The target is an acyl carrier protein from Flavobacteriaceae. Its site is a mostly helical face where hydrophobic side chains lie between acidic ones, and the binder is a nanobody. Every structure and binding effect described here was computed, not measured.

Target sequence: MKEQLIAIVKEALELENENVSLTDHLSSYESWDSLGRLSLMALIDESFDIQLSDEEFNSFETIEDLHKALVAKKQ

Starting nanobody, numbered sequentially rather than by an antibody scheme: QVQLQESGGGLVQAGGSLRLSCVASGRGSIAVLRVWFRQAPGKERKFVAAILGRYTSYAESVKGRFTISRDNAKNTVHLQMNSLKPEDTAVYYCHSREFFSGEHYWGKGTQVTVSS

A model of the two together, with the target as the first chain:
């Protein structure tokens, strides 16, 4: 899950040529705007069959926060 | 190859409505992001609305007035524009991004002119 999530984040936020860590803050990316957030939510839905609410999604500061939420929902 | 073609632009009075369409020739994939941008003369191209799967997003300046929708059977995306204002005057561009393939496509644009 971690590696697939990192790939999805890189794709949605156009970070293919950058090092991406679970501890990175999402708001530090210039691509973290309404379009980037929409892309990420849609790719998570498609890849993991998990539908995050807008409230949940906006609460995440790091990629690790997102990963923990996905793990919790797949139990 | 995928080609995008916009239609539905024109001249309309303030308070009026227009419906833009963007037809993609060829195939779609499950991860095809469709976006409307607009560009007024002398200004940068700006985001208007996007749709991907069940998810939509809008620029604050159009929220509540514009609605993006998709007809998968016709491979077409629509932008319903209501309560039009003179500041909505621009060339509207359809954009498509296919995730993981790296493919990006742009239409040639359609002019929308809103008179006061």
């Amino acid at each position: 899950m971690k590696e697939q999530l990192i790939a999805i984040v890189k794709e949605a936020l156009e970070l293919e040529n950058e090092n991406v860590s679970l501890t990175d803050h999402l708001s530090s990316y210039e691509s973290w705007d309404s379009l980037g957030r929409l892309s990420l939510m849609a790719l998570i839905d498609e890849s993991f069959d998990i539908q995050l609410s807008d409230e949940e999604f906006n609460s995440f500061e790091t990629i690790e926060d997102l990963h923990k939420a996905l793990v919790a929902k797949k139990q | 190859q995928v080609q995008l073609q916009e239609s539905g632009g024109g001249l309309v009075q303030a308070g009026g409505s227009l419906r833009l369409s963007c037809v993609a020739s060829g195939r779609g994939s499950i991860a095809v992001l469709r976006v409307w941008f607009r560009q007024a003369p002398g200004k940068e191209r700006k985001f208007v609305a996007a749709i991907l799967g069940r998810y939509t997003s809008y620029a604050e300046s159009v929220k509540g007035r514009f609605t993006i929708s998709r007809d998968n059977a016709k491979n077409t995306v629509h932008l319903q524009m209501n309560s039009l204002k003179p500041e909505d005057t621009a060339v509207y561009y359809c954009h498509s991004r296919e995730f993981f393939s790296g493919e990006h496509y742009w239409g040639k644009g359609t002019q929308v002119t809103v008179s006061s």

At the start, L33 in the binder's CDR1 rested on target L35. In CDR2, L52, Y55 and S57 gathered around target L38, while R54 and Y55 engaged target D45. In CDR3, R97 paired with target E11 and E14, F99 lay against target E11, S39 and L43, and the backbone of F100 hydrogen-bonded to E11. All edits were to the binder, each trial being built on and compared with the best so far, called the working design.

## Trial 1

R97N and F99R, both in CDR3, were predicted to be severely damaging. R97 had formed salt bridges with target E11 and E14, and F99 had covered target L43. The variant had no reliable pose, so its contacts are unknown, but removing a charged anchor and a hydrophobic one together plausibly cost too much.

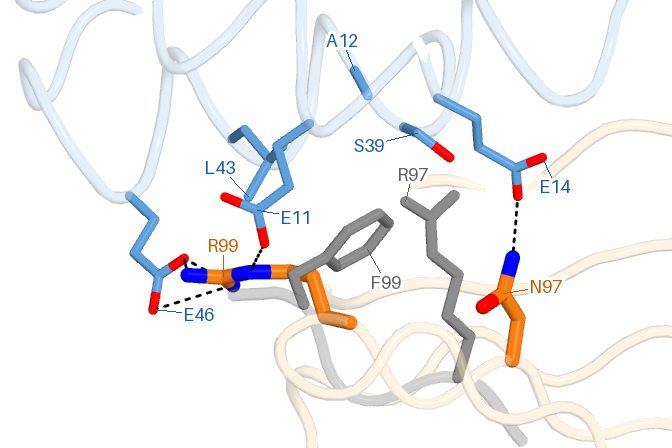
R97N and F99R near target E11, E14 and L43, with old side chains gray, new ones orange and target residues blue. Here and below, any dashes link polar atoms that lie close in one sampled model; the text goes by what most predictions agree on, which may be fewer bonds.

## Trial 2

With I30N and L33N in CDR1 and Y55K in CDR2, the modelled interaction got much weaker. I30 had no stable contact, but L33 had covered target L35, and Y55 had spanned target L38, M41, A42 and D45. Polar replacements probably suited that largely hydrophobic surface poorly, though no trustworthy pose emerged to show how.

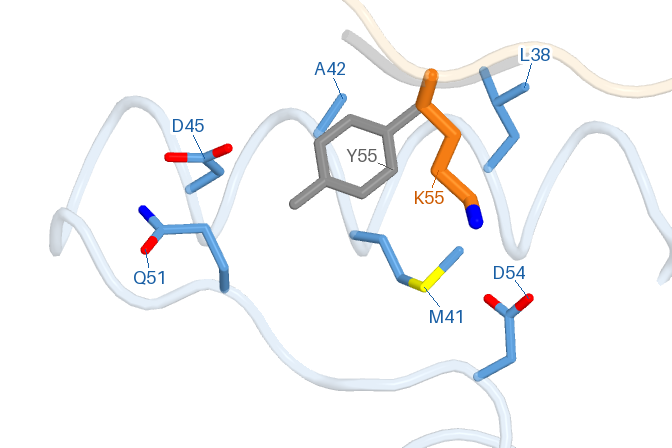
Y55K, laid onto the earlier pose, beside target L38, M41, A42 and D45.

## Trial 3

T56Y in CDR2, with F99R and H104R in CDR3, was predicted to diminish binding. Position 56 still only grazed target L38. R99 gained salt bridges to target E11 and E46, and R104 to E14. However, binder R97 lost its bonds to E11, as did the backbone of F100. The added arginines may have displaced an arrangement worth more than their own pairings.

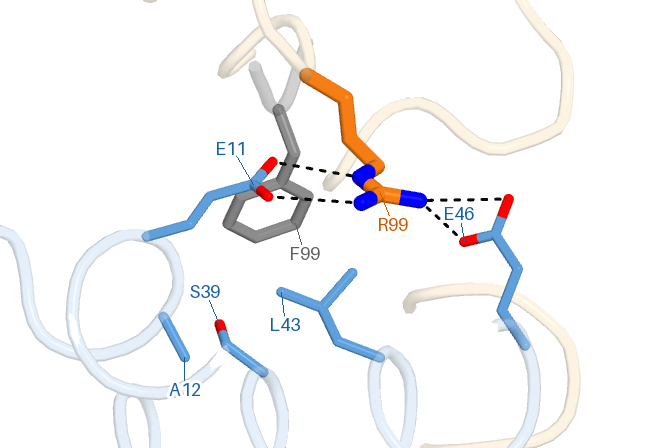
F99R with target E11, S39, L43 and E46.

## Trial 4

Y55I in CDR2 lowered predicted affinity. Isoleucine still touched target L38, M41 and A42, but the contact and hydrogen bond with D45 disappeared, and binder L52 came off L38. This single edit suggests that hydrophobicity was not enough here: tyrosine's reach and hydroxyl probably mattered too.

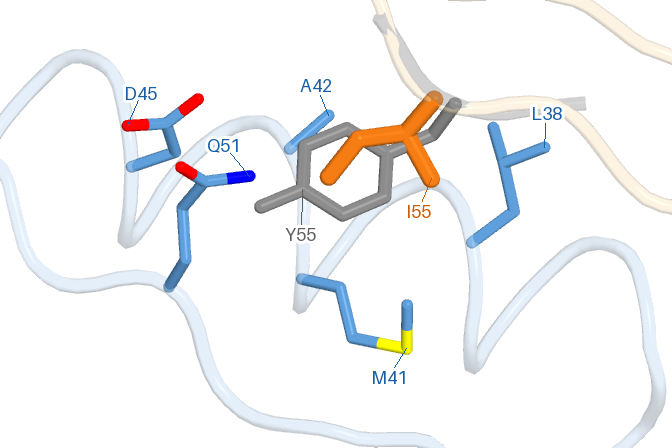
Y55I with target L38, M41, A42 and D45.

## Trial 5

The CDR2 pair A50V and Y55W was predicted to destabilize the complex. A50 had sat at the fringe of target L35 and L38, and Y55 had hydrogen-bonded to D45. Both replacements were bulkier, and tryptophan lacks the hydroxyl, but without a dependable pose the cause remained uncertain.

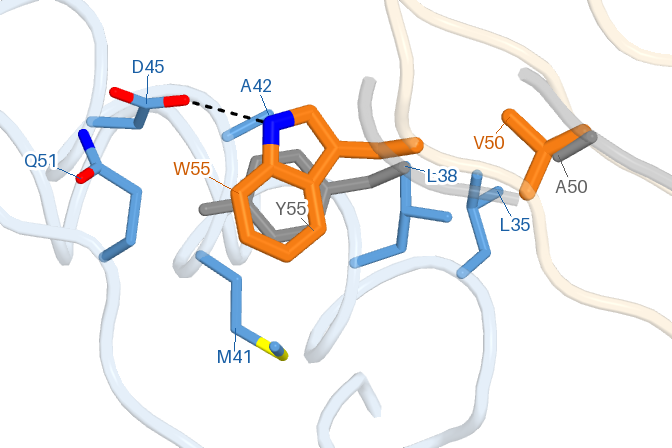
A50V and Y55W near target L35, L38, M41 and D45.

## Trial 6

Predicted affinity decreased with I30K in CDR1 plus A50L and S57M in CDR2. K30 only brushed target E46. L50 now pressed on target L38, and M57 spread from L38 to S34 and L35. Binder L52 gained target S39, but F99 lost it, and Y55 lost its hydrogen bond to D45. The extra bulk around L38 may have nudged the binder out of register.

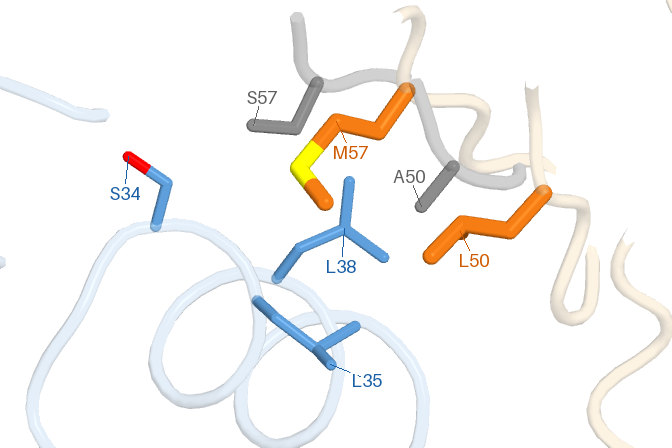
A50L and S57M with target S34, L35 and L38.

## Trial 7

L52T, Y55H and S57M, all in CDR2, weakened the modelled interaction. T52 kept target L38 and A42, and M57 added S34. H55 held M41 and touched Q51, but gave up L38, A42 and D45. New packing by binder L33 and F100 evidently did not compensate. Losing tyrosine is a likely contributor, given trial 4.

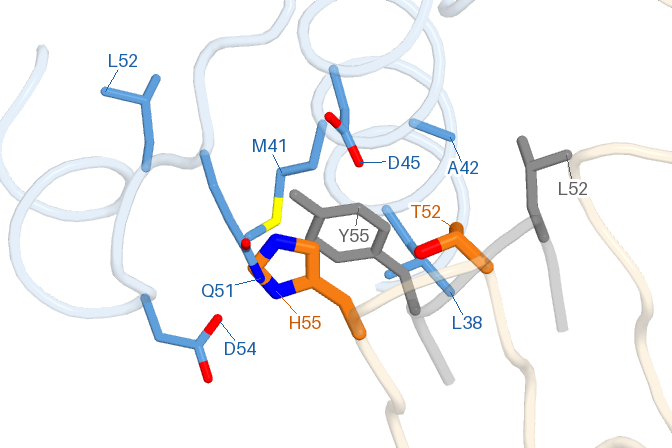
L52T and Y55H with target L38, M41, A42, D45 and Q51.

## Trial 8

G53L and S57T in CDR2 were predicted to boost binding. Where glycine had made no lasting contact, L53 lay against target A42 and E46, and T57 added target S34 to the existing L38 contact. The pair seemed to extend the interface without disturbing it, although their shares cannot be separated. This became the working design.

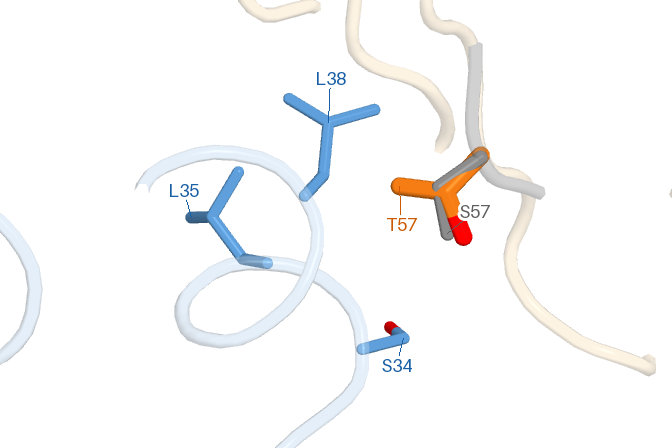
S57T with target S34, L35 and L38.

## Trial 9

L53F and T57S in CDR2, with F100L in CDR3, were predicted to be tolerated, with no clear change. F53 covered target A42 and E46 as leucine had, S57 let go of S34, and L100 kept the backbone bond to E11 but not the packing. Binder R97 traded its E11 salt bridge for a hydrogen bond to the backbone of target A12, and H104 bonded to E14. Gains and losses may have cancelled, and the edits were not kept.

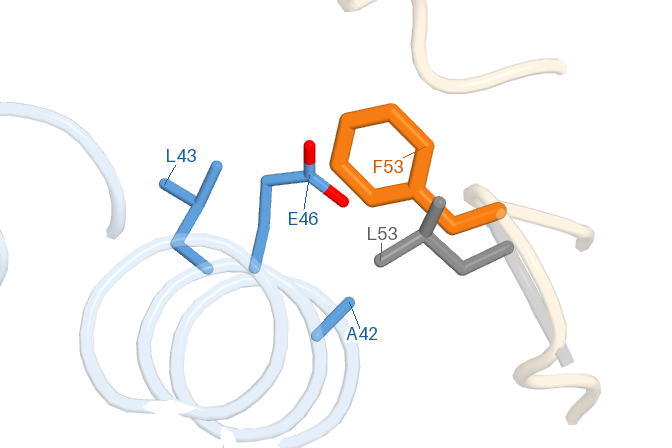
L53F with target A42, L43 and E46.

## Trial 10

R54Y and T57S in CDR2 were predicted to be damaging. R54's salt bridge to target D45 vanished, tyrosine found no regular partner, and S57 again lost target S34. Since T57S had also been in the neutral trial 9, the lost charge pair is the likelier cause, though it was not tested alone.

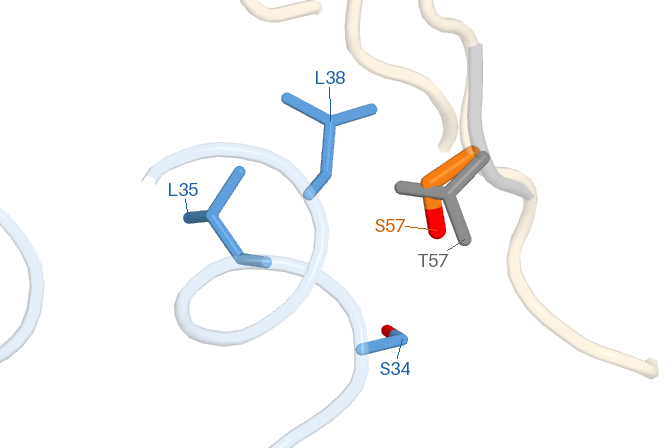
T57S with target S34, L35 and L38.

## Trial 11

Predicted affinity fell sharply with R54I and T56M in CDR2 and R97G in CDR3. I54 merely skimmed target D45, and position 56 stayed marginal to L38. Glycine gave up everything R97 had supplied, which by then included salt bridges to target E11, E14 and E16 and a hydrogen bond to the E11 backbone. Removing positive charge at both acidic ends of the site probably explains the size of the loss.

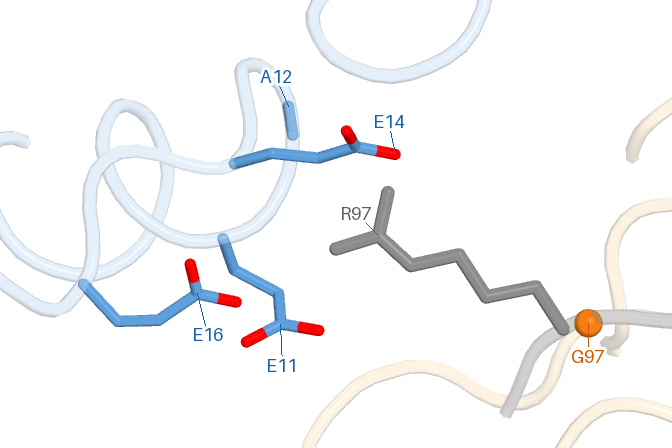
R97G with target E11, A12, E14 and E16.

## Trial 12

A31I in CDR1 was predicted to stabilize the complex. Alanine had made no consistent contact, whereas isoleucine lightly touched target L43 and E46, and binder R97 gained a hydrogen bond to the backbone of target A12. The larger side chain may have filled out the rim or steadied the loop, but such light contacts explain the gain only partly. The edit joined the working design.

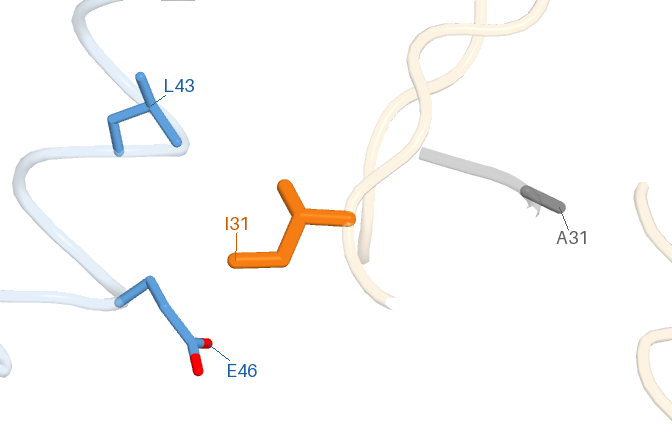
A31I near target L43 and E46, with the old binder laid onto the new pose.

## Trial 13

L52D and L53W in CDR2, with F99R in CDR3, were predicted to diminish binding greatly. L52 had rested on target S39 and A42, and aspartate now put a negative charge against L38 and A42. W53 shifted from A42 toward D45, keeping E46. R99 kept L43 and paired with E46 but left E11 and S39, while binder R97 lost its A12 bond. Charges in the hydrophobic middle of the site were probably costly.

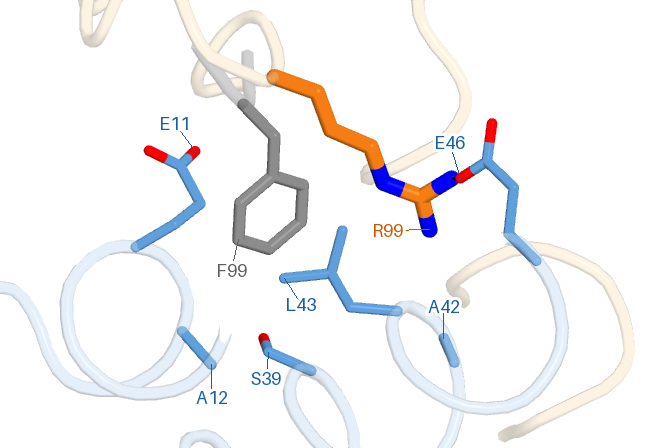
F99R with target E11, S39, L43 and E46.

## Trial 14

The modelled interaction got stronger with I30R in CDR1 and F99M and F100Y in CDR3. R30 formed a salt bridge with target E46, where isoleucine had held nothing. M99 kept target E11 and L43 while releasing S39, and Y100 added L43 to its E11 contacts. Binder R97 lost its A12 bond, apparently a dispensable one. A charge pair at the rim with continued cover of L43 is a plausible explanation, though no edit was isolated. All three entered the working design.

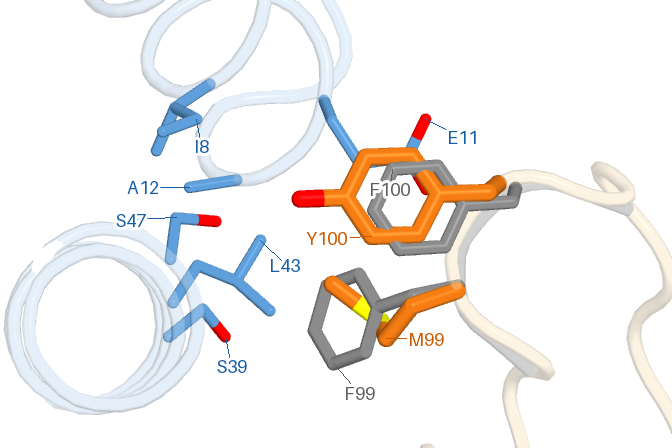
F99M and F100Y with target I8, E11, A12, S39 and L43.

## Trial 15

S101L in CDR3 left predicted affinity essentially unchanged. Neither side chain engaged the target, so leucine presumably had nothing to cover. Binder R97 regained its bond to target A12 without evident benefit, and the working design kept serine.

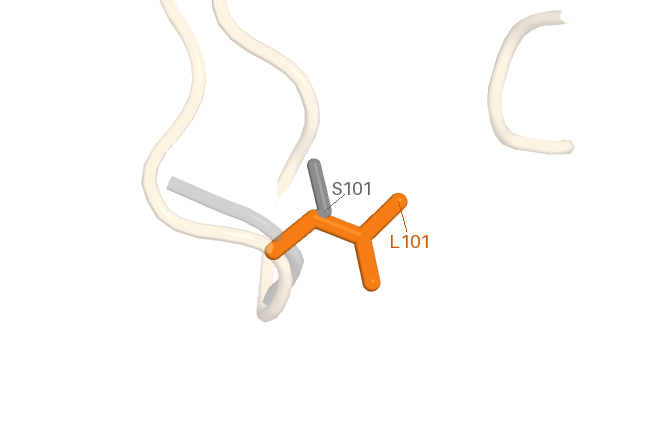
S101L, with no target residue close enough to be drawn.

## Trial 16

R34P in CDR1, with the CDR3 reversions M99F and Y100F, was predicted to destabilize the complex severely. Position 34 stayed clear of the target, F99 regained target S39, and F100 lost L43. Binder R30 and I31 both came off target E46, and L52 left S39, while L53 and R54 picked up D45 and Q51. Both phenylalanines had served in earlier working designs, so proline distorting the base of CDR1 is a reasonable, unproven suspect.

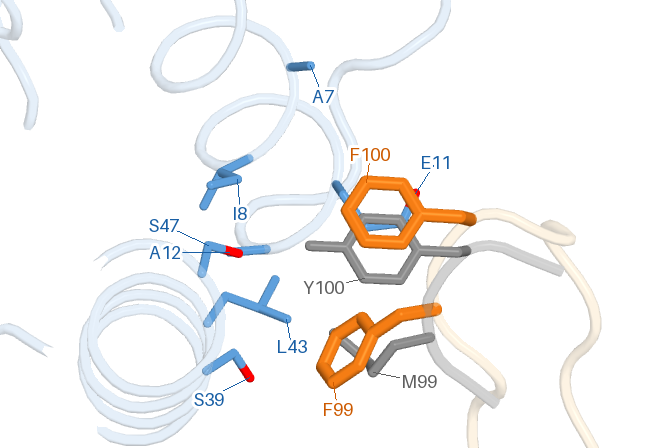
M99F and Y100F with target E11, S39 and L43.

## Trial 17

A50M alone, in CDR2, made the modelled interaction far weaker. Alanine had only just reached target L35 and L38, and the methionine variant gave no convincing pose. With valine and leucine also appearing in losing variants, this suggests little room at position 50.

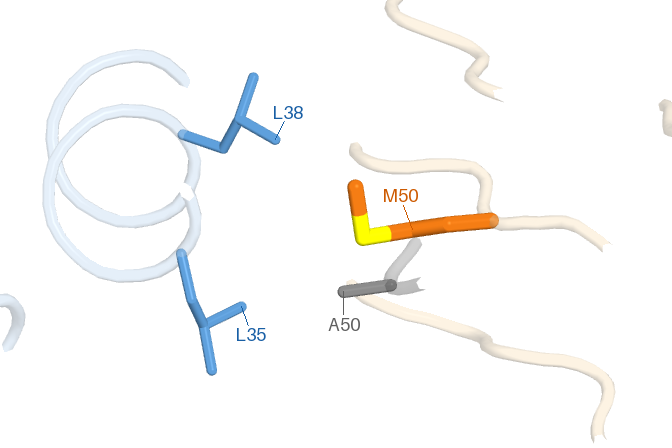
A50M with target L35 and L38.

## Trial 18

H104R in CDR3 was predicted to be neutral. Arginine turned a faint contact with target E14 into a salt bridge, but binder R97 already paired with that glutamate, and another exposed partner may have added little. The edit was not retained.

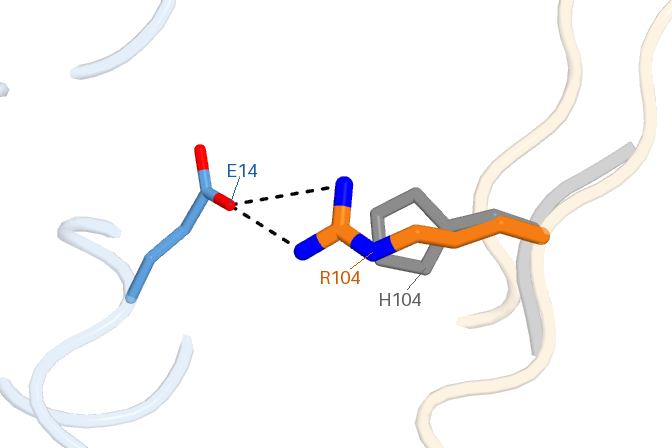
H104R with target E14.

## What the target wants

The best design was that of trial 14, carrying I30R, A31I, G53L, S57T, F99M and F100Y. It had a confidently modelled interface and was predicted to bind far better than the start.

Final sequence: QVQLQESGGGLVQAGGSLRLSCVASGRGSRIVLRVWFRQAPGKERKFVAAILLRYTTYAESVKGRFTISRDNAKNTVHLQMNSLKPEDTAVYYCHSREMYSGEHYWGKGTQVTVSS

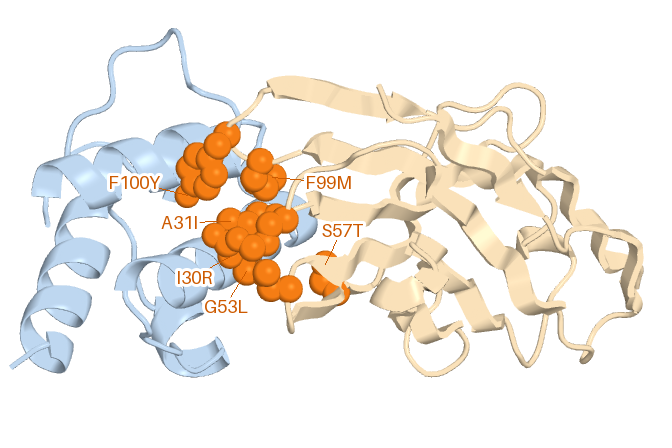
The final complex, with the target pale blue, the binder pale orange and side chains that differ from the start as orange spheres.

The predictions favor uncharged, mostly hydrophobic side chains over the middle of the site. Binder L33 and V35 covered target L35, L52 and L53 covered A42, T57 met S34 and L38, and M99 and Y100 covered L43, with the backbone at 100 bonding to E11. Position 55 favored tyrosine, which combined packing on target L38, M41 and A42 with a hydrogen bond to D45. At the rim, isoleucine was preferred to alanine at 31.

Around that middle, the predictions favor arginines facing separate acidic patches: binder R97 at target E11 and E14, R54 at D45, and R30 at E46. The support for each came from combined edits.

They argue against replacing Y55 or enlarging A50 and, less directly, against removing R54 or R97, placing charge at 52 or 99, or putting proline at 34. Extra contacts were not enough in themselves: a redundant salt bridge brought no predicted gain, and variants that added contacts while losing the established hydrogen bonds to target E11 or D45 fared worse.